# Fitting a nanobody to a plasmid stabilization system protein

How do you cover a greasy patch that is ringed with charges? This site, on a plasmid stabilization system protein from unclassified Bacteroidales (possibly a single domain of it), mixes isoleucines and valines with arginines and an aspartate on a helical face, with strands alongside. A binder has to bury the nonpolar surface without leaving the charges stranded.

Target sequence: MVIVWTAFANKSLNIIKEFYAETAGTKKAHEIERIIIRSVDILVRSPKIAPVEPFSQNVAQTFRALVVMRKFKIFYFTDDENDRVYIAYVWDCRRNPEILIKNIRKYYDK

Starting nanobody (VHH): QVQLQESGGGLVQPGGSLRLSCAASGSIYDSPIMGWYRQDPGKGRELVALINSVGLAVYAGSVKGRFTISRDNAKNTVYLEMSSLKPEDTAVYYCNAGRIKGGRIYNEFWGQGTQVTVSS

The predicted pose of the binder on its target:
Amino acid sequence: MVIVWTAFANKSLNIIKEFYAETAGTKKAHEIERIIIRSVDILVRSPKIAPVEPFSQNVAQTFRALVVMRKFKIFYFTDDENDRVYIAYVWDCRRNPEILIKNIRKYYDK
Amino acid sequence: QVQLQESGGGLVQPGGSLRLSCAASGSIYDSPIMGWYRQDPGKGRELVALINSVGLAVYAGSVKGRFTISRDNAKNTVYLEMSSLKPEDTAVYYCNAGRIKGGRIYNEFWGQGTQVTVSS
Repeated sequence: MVIVWTAFANKSLNIIKEFYAETAGTKKAHEIERIIIRSVDILVRSPKIAPVEPFSQNVAQTFRALVVMRKFKIFYFTDDENDRVYIAYVWDCRRNPEILIKNIRKYYDK
Repeated sequence: QVQLQESGGGLVQPGGSLRLSCAASGSIYDSPIMGWYRQDPGKGRELVALINSVGLAVYAGSVKGRFTISRDNAKNTVYLEMSSLKPEDTAVYYCNAGRIKGGRIYNEFWGQGTQVTVSS
């Protein structure tokens, strides 16, 4: 499988990185970014390691999520026909989950 | 040049345990993906377990609950703890390491293999 980061996933990662740069310094922000990016590497060989997210029944794509550092979820979906794994959303689990579904529909329901 | 060296194979009775080790040398330090495959005579290699550099692991269904993969990033070494071994686990076990660039594996390395035999 080939891993592809969507524009929105990159935006969501950058928001998290900027937050940590402001609150904990640039070195910590780079460490968080590296851990998140390296966490998805397993998907090249095992794209279905995570179970289907229950909210997938209510949206267009079949989302799965990796849990990272017990505080982030990396939402992704697969395109088996094109041998792709799309990284869709780097999510901070402390945020309101209604915002998650709203943004999923905004960027991925078409 | 990268080399992978397996060790820890051998003959064991059903229900027994073995620990495989795979040490990587050369420029494969911090490999994103490492793991174990196995091969029966006359068949292709099948995945046993994978682990990434942050410790996320995946297992074949036939070994889930019996085998544990781990890695020591400082030693660039991956381990496979095998317990409750069955005759169907008999195979040559190969260590594998992959480098990722542009979202895909662009370089892949294999060890020479170590024989595991589970027999009475």

Numbering is sequential along each chain, with no antibody scheme. The structures are computed, and every verdict on binding comes from rating those modelled interfaces, not from measurement. Each candidate adds mutations to the nanobody that is the running best and is compared with it.

## CDR1 and CDR2 along the helix

The first candidate is D30M + S53T. Asp30 has no lasting contact with the target, and Ser53 only grazes the target's Arg38. The pair is expected to hurt. Met30 still finds no partner and Thr53 still just grazes Arg38, so the contacts don't explain the loss.

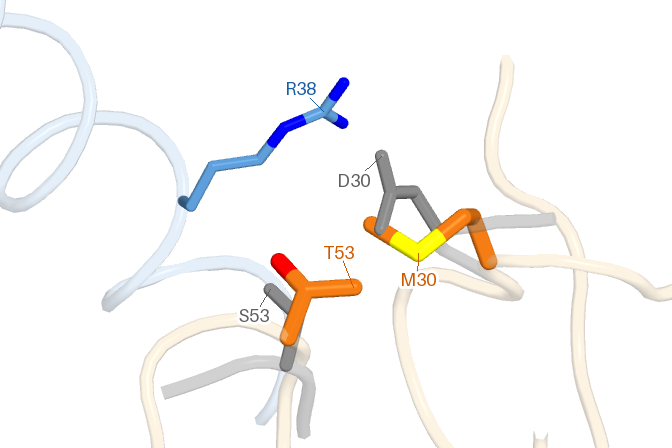
D30M + S53T near target Arg38, with old side chains in gray, new ones in orange and target residues in blue. Dashes in these pictures mark polar contacts in a single prediction; some don't hold up in repeat predictions, and the text doesn't count them.

In I33Y + I105W, Ile33 starts against target Asp41, Ile42 and Arg45, and Ile105 against target Val44 and Arg45. This is predicted to be severely damaging. No reliable complex emerges, perhaps because two large rings cannot fit where compact side chains sat.

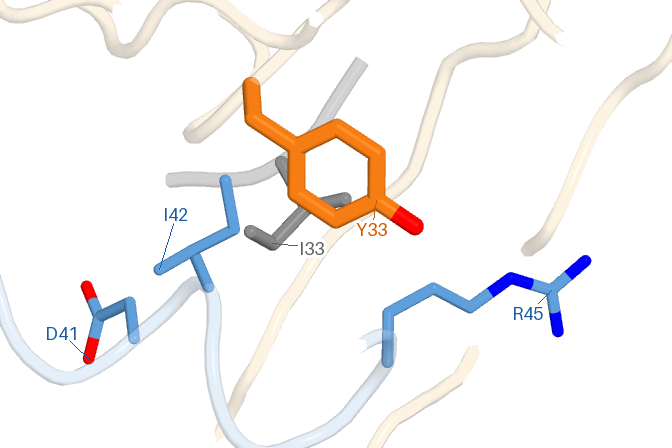
I33Y with target Asp41, Ile42 and Arg45.

I51V shortens a residue that brushes target Ile42. It is predicted to be tolerated, with no real gain, and is not kept. Valine makes the same faint contact, so the missing carbon probably does little at the interface.

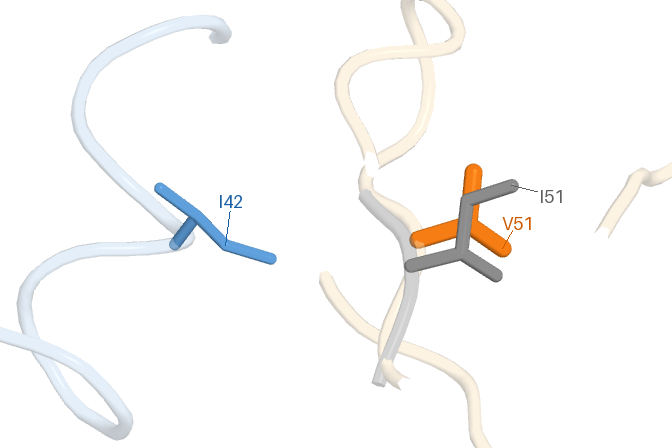
I51V with target Ile42.

## Around target Val44 and Arg45

A57P + I105N changes Ala57, in light contact with target Ile49, and Ile105, which rests on target Val44 and Arg45. The predicted effect is negative. Pro57 loses its contact and Asn105 only skims its partners. Elsewhere, Pro32 leaves target Asp41, Leu56 leaves target Leu66, and Asn52 loses its hydrogen bond to the target's Ser39 backbone. Either a stiffened CDR2 or a polar residue at 105 could be responsible.

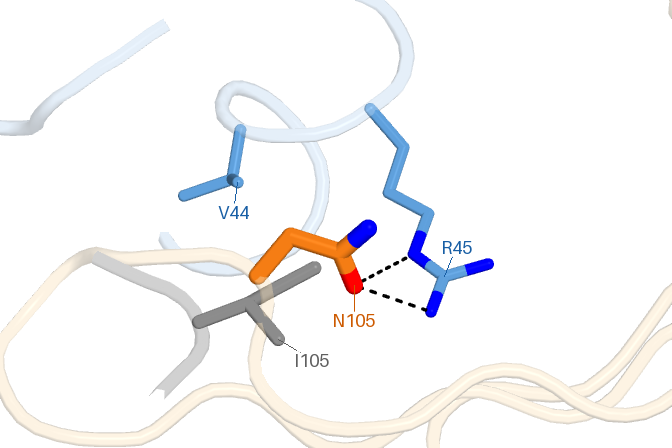
I105N with target Val44 and Arg45.

I105D alone replaces that same contact with target Val44 and Arg45. The candidate is predicted to bind far more weakly, and the model cannot place it with confidence. A carboxylate might seem a good match for arginine, but this position probably needs to cover Val44, and burying a charge against a valine is costly.

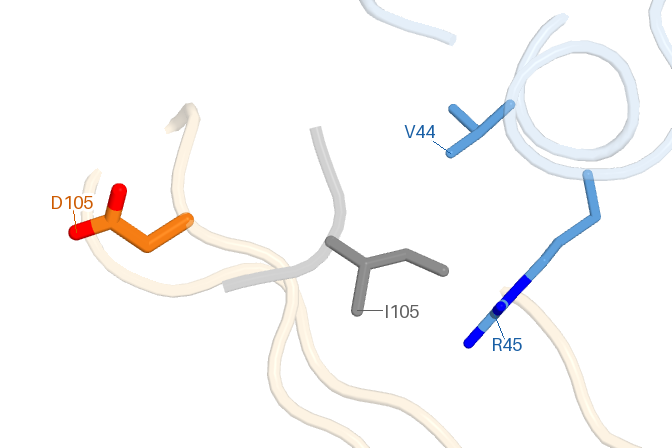
I105D laid onto the earlier design's pose, with target Val44 and Arg45.

Next is D30S + L50D + N52R. Asp30 is free of the target, Leu50 lies on target Ile42 and Arg45, and Asn52 touches Ile42 while hydrogen bonding to the target's Ser39 backbone. The set is expected to hurt badly. Its binding mode is uncertain, plausibly because two new charges crowd the nonpolar Ile42.

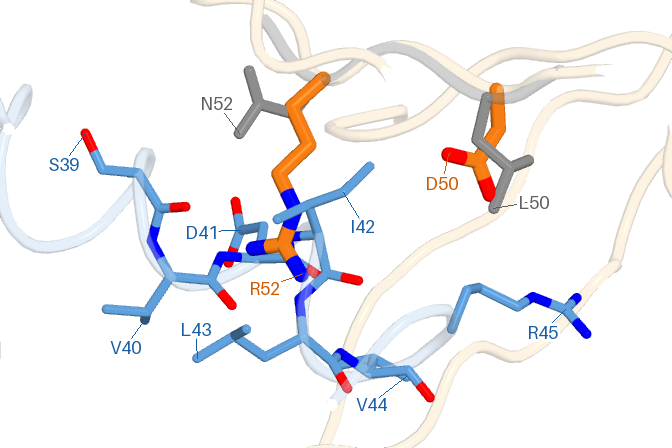
L50D + N52R laid onto the earlier design's pose, with target residues Ser39 through Arg45.

I33V + I105K + E108D alters three neighbors of target Arg45: Ile33 and Ile105 lean on it, and Glu108 forms a salt bridge with it. The predicted effect is strongly negative, and no dependable pose results. Lysine facing arginine is a likely culprit, though the three mutations are not separated here.

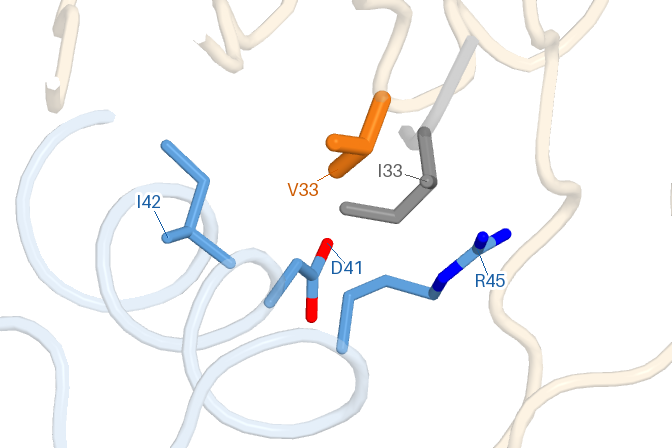
I33V with target Asp41, Ile42 and Arg45.

## CDR2 over target Ser39 and Ile42

N52A removes the side chain that touches target Ile42 and hydrogen bonds to the target's Ser39 backbone. It is predicted to be advantageous and becomes the running best. Ala52 makes only glancing contact with target Arg38, Ser39 and Ile42. The hydrogen bond may not have repaid the cost of burying an amide, or a smaller residue may let the loop settle better.

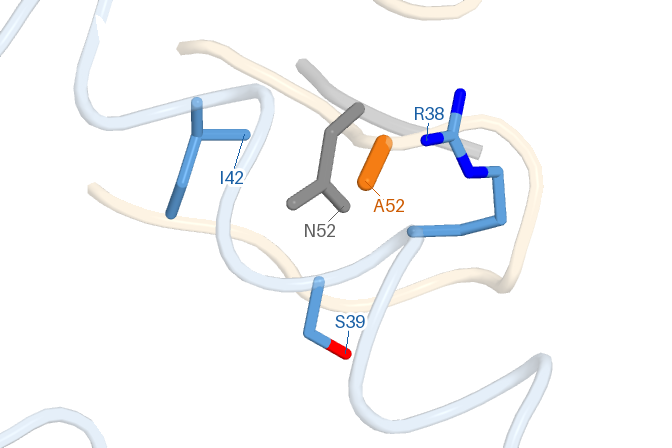
N52A with target Arg38, Ser39 and Ile42.

A52P then replaces that lightly touching alanine. Binding is predicted to be weaker, so Ala52 stays. Proline sits more firmly on target Ile42, but the nanobody's Leu56 loses target Ser39 and Leu66. The rigid ring probably reshapes the loop, gaining locally at a neighbor's expense.

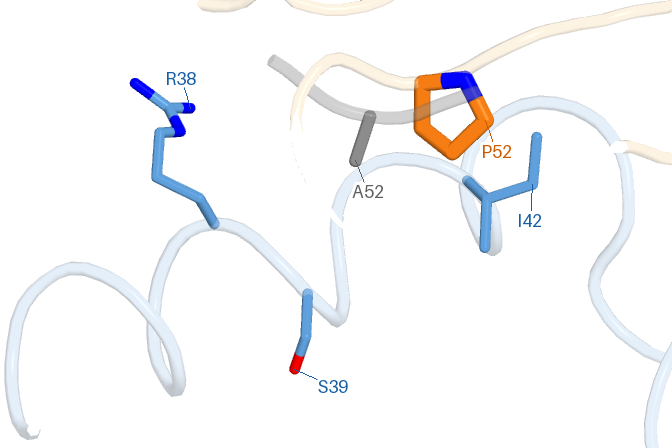
A52P with target Arg38, Ser39 and Ile42.

## The target's N-terminal strand and the adjoining helix

In I100H + R104W, Ile100 covers target Asp41 and Val44, while Arg104 lies along target Val2, close to the like charge of target Arg84. The pair is predicted to be very damaging, with no trustworthy complex. Any relief of repulsion is apparently outweighed, whether by tryptophan's bulk or by a polar ring beside Val44.

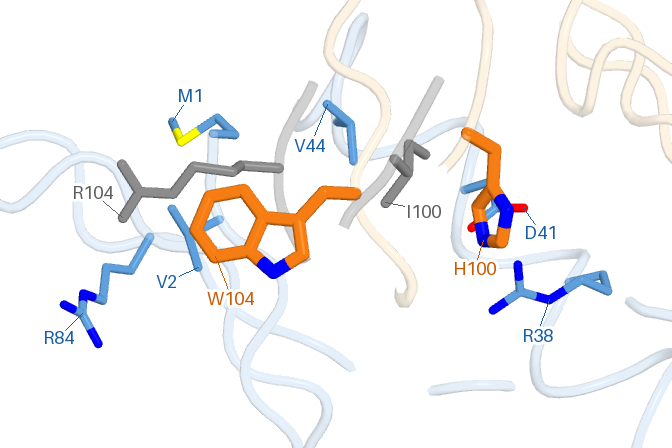
I100H + R104W with target residues including Val2, Asp41, Val44 and Arg84.

I33H + G103V + R104W changes Ile33 on the helix, Arg104 on target Val2, and Gly103, which shares a backbone hydrogen bond with target Ile3. Much weaker binding is predicted. The pose is again uncertain. Branched valine may not adopt glycine's backbone shape, but either new ring could also be at fault.

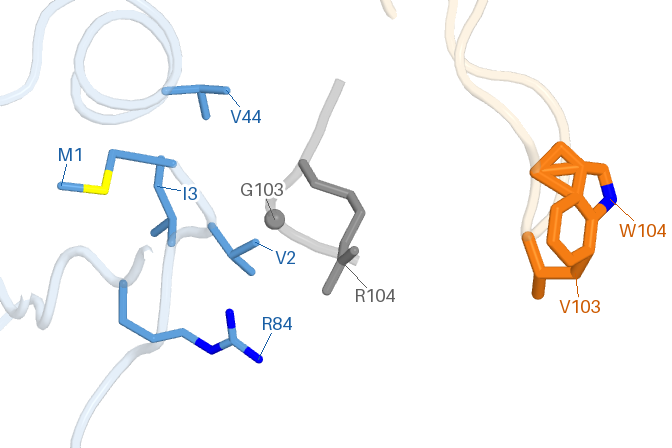
G103V + R104W laid onto the earlier design's pose, with target residues including Val2, Ile3 and Arg84.

V58Y + I105D replaces Val58, which lies against target Ile42 and Ile49, along with Ile105 at target Val44 and Arg45. This is expected to hurt greatly, and the model settles on no clear complex. I105D does that by itself, so little can be inferred about Tyr58.

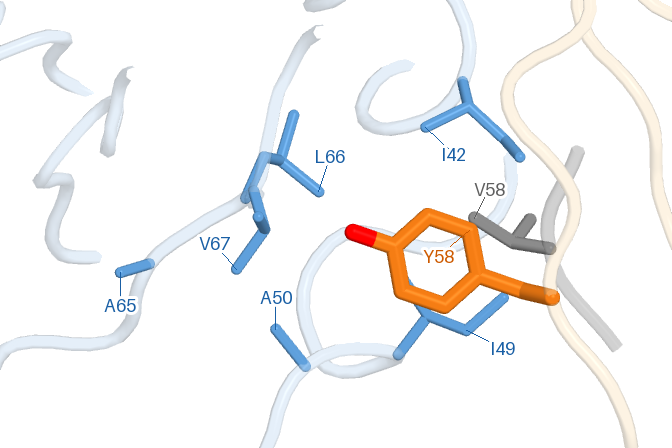
V58Y with target residues including Ile42, Ile49 and Leu66.

L50Y + I100P + I105Y swaps three aliphatic contacts: Leu50 on target Ile42 and Arg45, Ile100 on target Asp41 and Val44, and Ile105 on Val44 and Arg45. The predicted effect is heavily negative. With no credible pose to inspect, crowding by the tyrosines and a CDR3 kinked by proline are both only guesses.

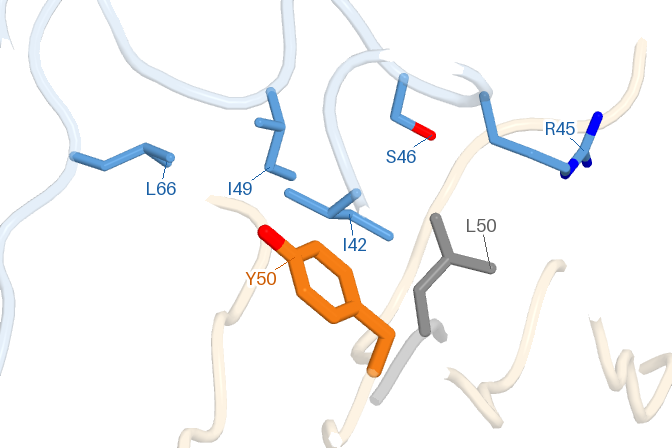
L50Y with target residues including Ile42, Arg45 and Ile49.

I33L + L50I + G103R exchanges isomers at two positions touching target Ile42 and Arg45, and replaces the glycine bonded to target Ile3. It is predicted to bind much more weakly. Leu33 and Ile50 keep their partners, but Arg103 loses the backbone hydrogen bond and just brushes target Ile3 and Val4. Ile100 also comes off target Asp41 and Val44. That pattern suggests a displaced CDR3, with G103R the main suspect.

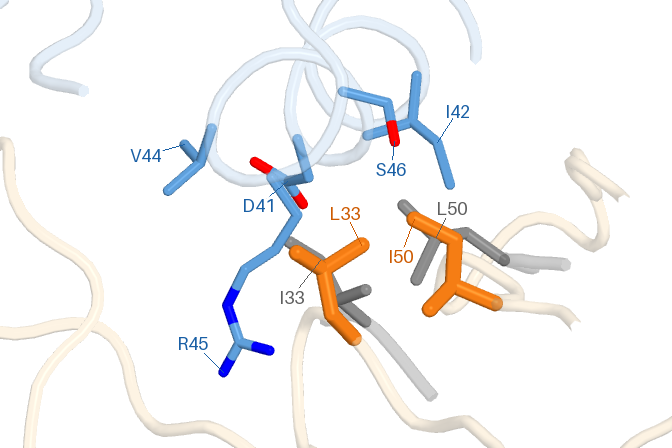
I33L + L50I with target residues including Asp41, Ile42 and Arg45.

## Target Leu66 and the flanks of the helix

In L56Y + G98L, Leu56 touches target Ser39, Ile42 and Leu66, and Gly98 has no regular partner. The pair is expected to help, and both mutations join the running best. Tyr56 keeps leucine's contacts, reaches target Val67 and Val68, and hydrogen bonds to the Val67 backbone. Leu98 lies against target Arg45, which Ile33 no longer touches. Tyrosine suits a strand offering both nonpolar side chains and an exposed backbone, and leucine suits arginine's carbon stem, so either may contribute.

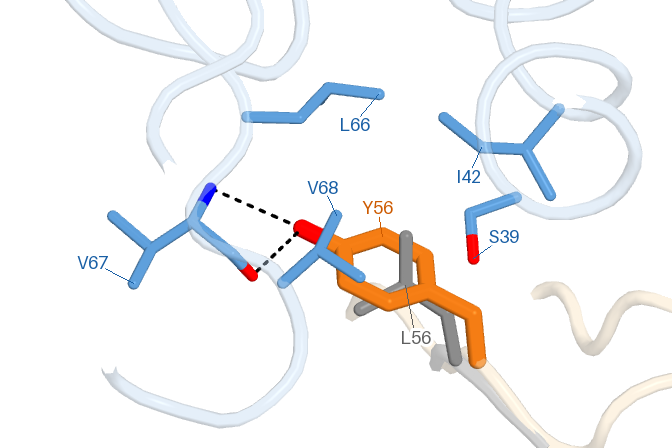
L56Y with target Ser39, Ile42, Leu66, Val67 and Val68.

G102W + I105V changes Gly102, which skims target Val2 and Ile3, and Ile105, now resting on target Val44 alone. The predicted effect is neutral, and neither is kept. Trp102 remains peripheral, Val105 still covers Val44, and the nanobody's Val54 picks up target Arg34. A smaller branched side chain appears sufficient at 105.

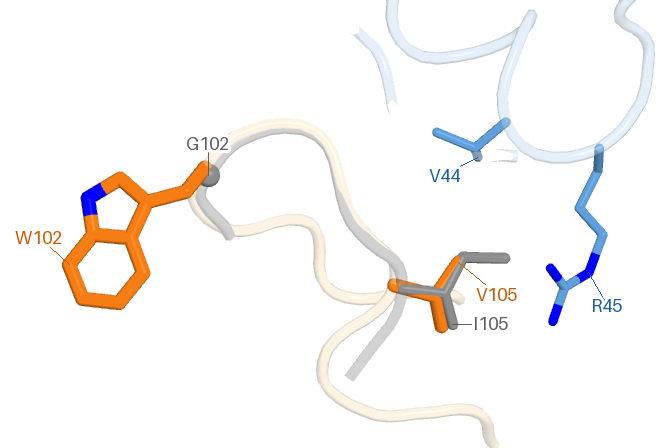
G102W + I105V with target Val44 and Arg45.

L50N + Y56K + I105L involves Leu50 on target Ile42 and Arg45, Tyr56 across the target's Leu66 strand, and Ile105 on target Val44. It is predicted to be highly damaging. Asn50 retains only Ile42, Lys56 makes no lasting contact, and Leu105 merely grazes Val44 and Arg45. Losing the tyrosine's whole patch probably matters, though all three positions give up contact.

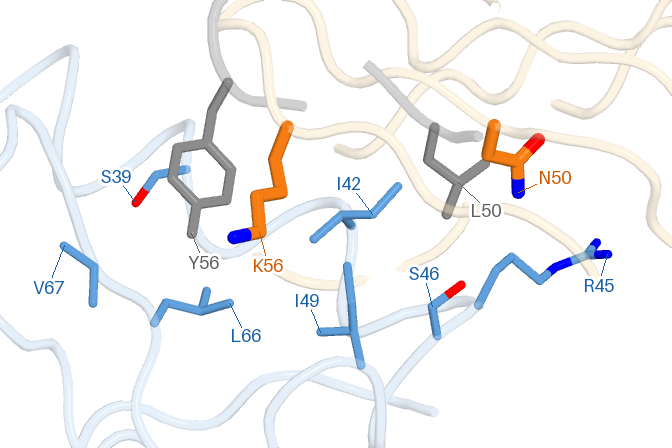
L50N + Y56K with target residues including Ile42, Arg45, Leu66 and Val67.

In P32I + I33V + E108D, Pro32 by now has no stable partner, Ile33 touches target Asp41 and Ile42, and Glu108 pairs with target Arg45. The candidate is predicted to bind more tightly and becomes the running best. Ile32 stays off the target, Val33 keeps its contacts, and Asp108 keeps the salt bridge. The gains lie elsewhere: Ser31 meets target Arg38 and hydrogen bonds to Asp41, and Val54 reaches target Arg34. Removing proline or shortening these side chains may let CDR1 approach more closely. The result also casts more suspicion on lysine in the earlier I33V + I105K + E108D, although the background differs.

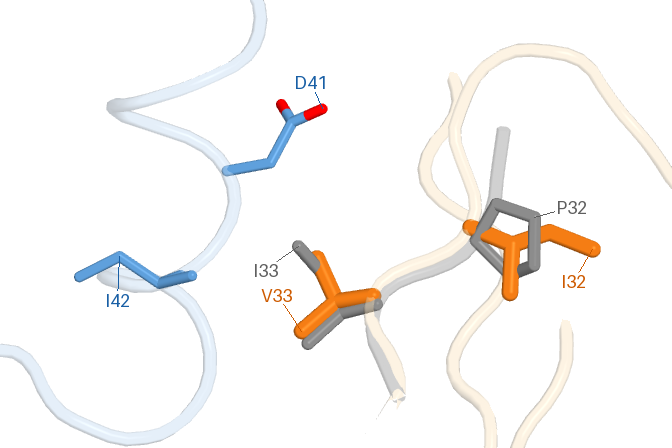
P32I + I33V with target Asp41 and Ile42.

A52T + Y56L + I105K changes Ala52, lightly touching the helix, Tyr56, bonded to the target's Val67 backbone, and Ile105 on target Val44. The predicted effect is sharply negative. Thr52 presses on target Ser39 and Ile42, but Leu56 cannot reach Val67 or Val68, and Lys105 leaves Val44 and sits near the positive target Arg45. Val54 also loses target Arg34. A new salt bridge from Asp30 to Arg34 and a hydrogen bond from Asn96 to Arg45 apparently cannot offset the lost contacts and the repulsion.

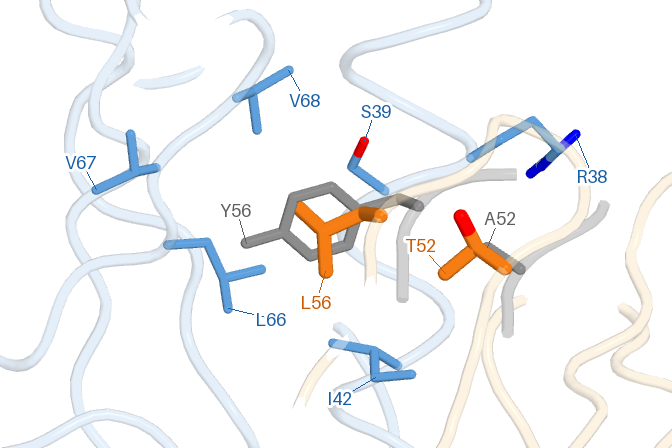
A52T + Y56L with target residues including Ser39, Ile42, Leu66 and Val67.

## The interface as a whole

The overall best carries P32I + I33V + N52A + L56Y + G98L + E108D. It is predicted to bind far more tightly than the start, with a confidently modelled interface.

Final sequence: QVQLQESGGGLVQPGGSLRLSCAASGSIYDSIVMGWYRQDPGKGRELVALIASVGYAVYAGSVKGRFTISRDNAKNTVYLEMSSLKPEDTAVYYCNALRIKGGRIYNDFWGQGTQVTVSS

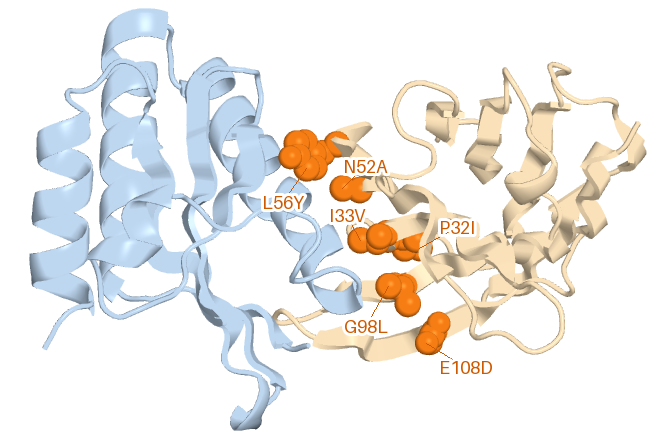
The final complex, with the target pale blue, the nanobody pale orange and side chains that differ from the start as orange spheres.

The predictions favor compact aliphatic side chains over the helix: Val33, Leu50 and Val58 around target Ile42, Val54 by target Ile35, and Ile100 with Ile105 or Val105 on target Val44. Position 52 does best with a small alanine. At 56 they favor tyrosine, which covers the target's Leu66 to Val68 strand and bonds to its backbone, while Gly103 preserves the backbone link to target Ile3.

Among the target's charges, Arg45 is met by an acid at 108 and by Leu98 along its side, and Asp41 by a hydrogen bond from Ser31. The predictions disfavor aspartate at 105 and proline at 52, each tested alone. On weaker evidence from combined mutations, they also argue against lysine at 105, polar or charged residues at 50, replacing Gly103, and large rings at 33, 50, 104 or 105.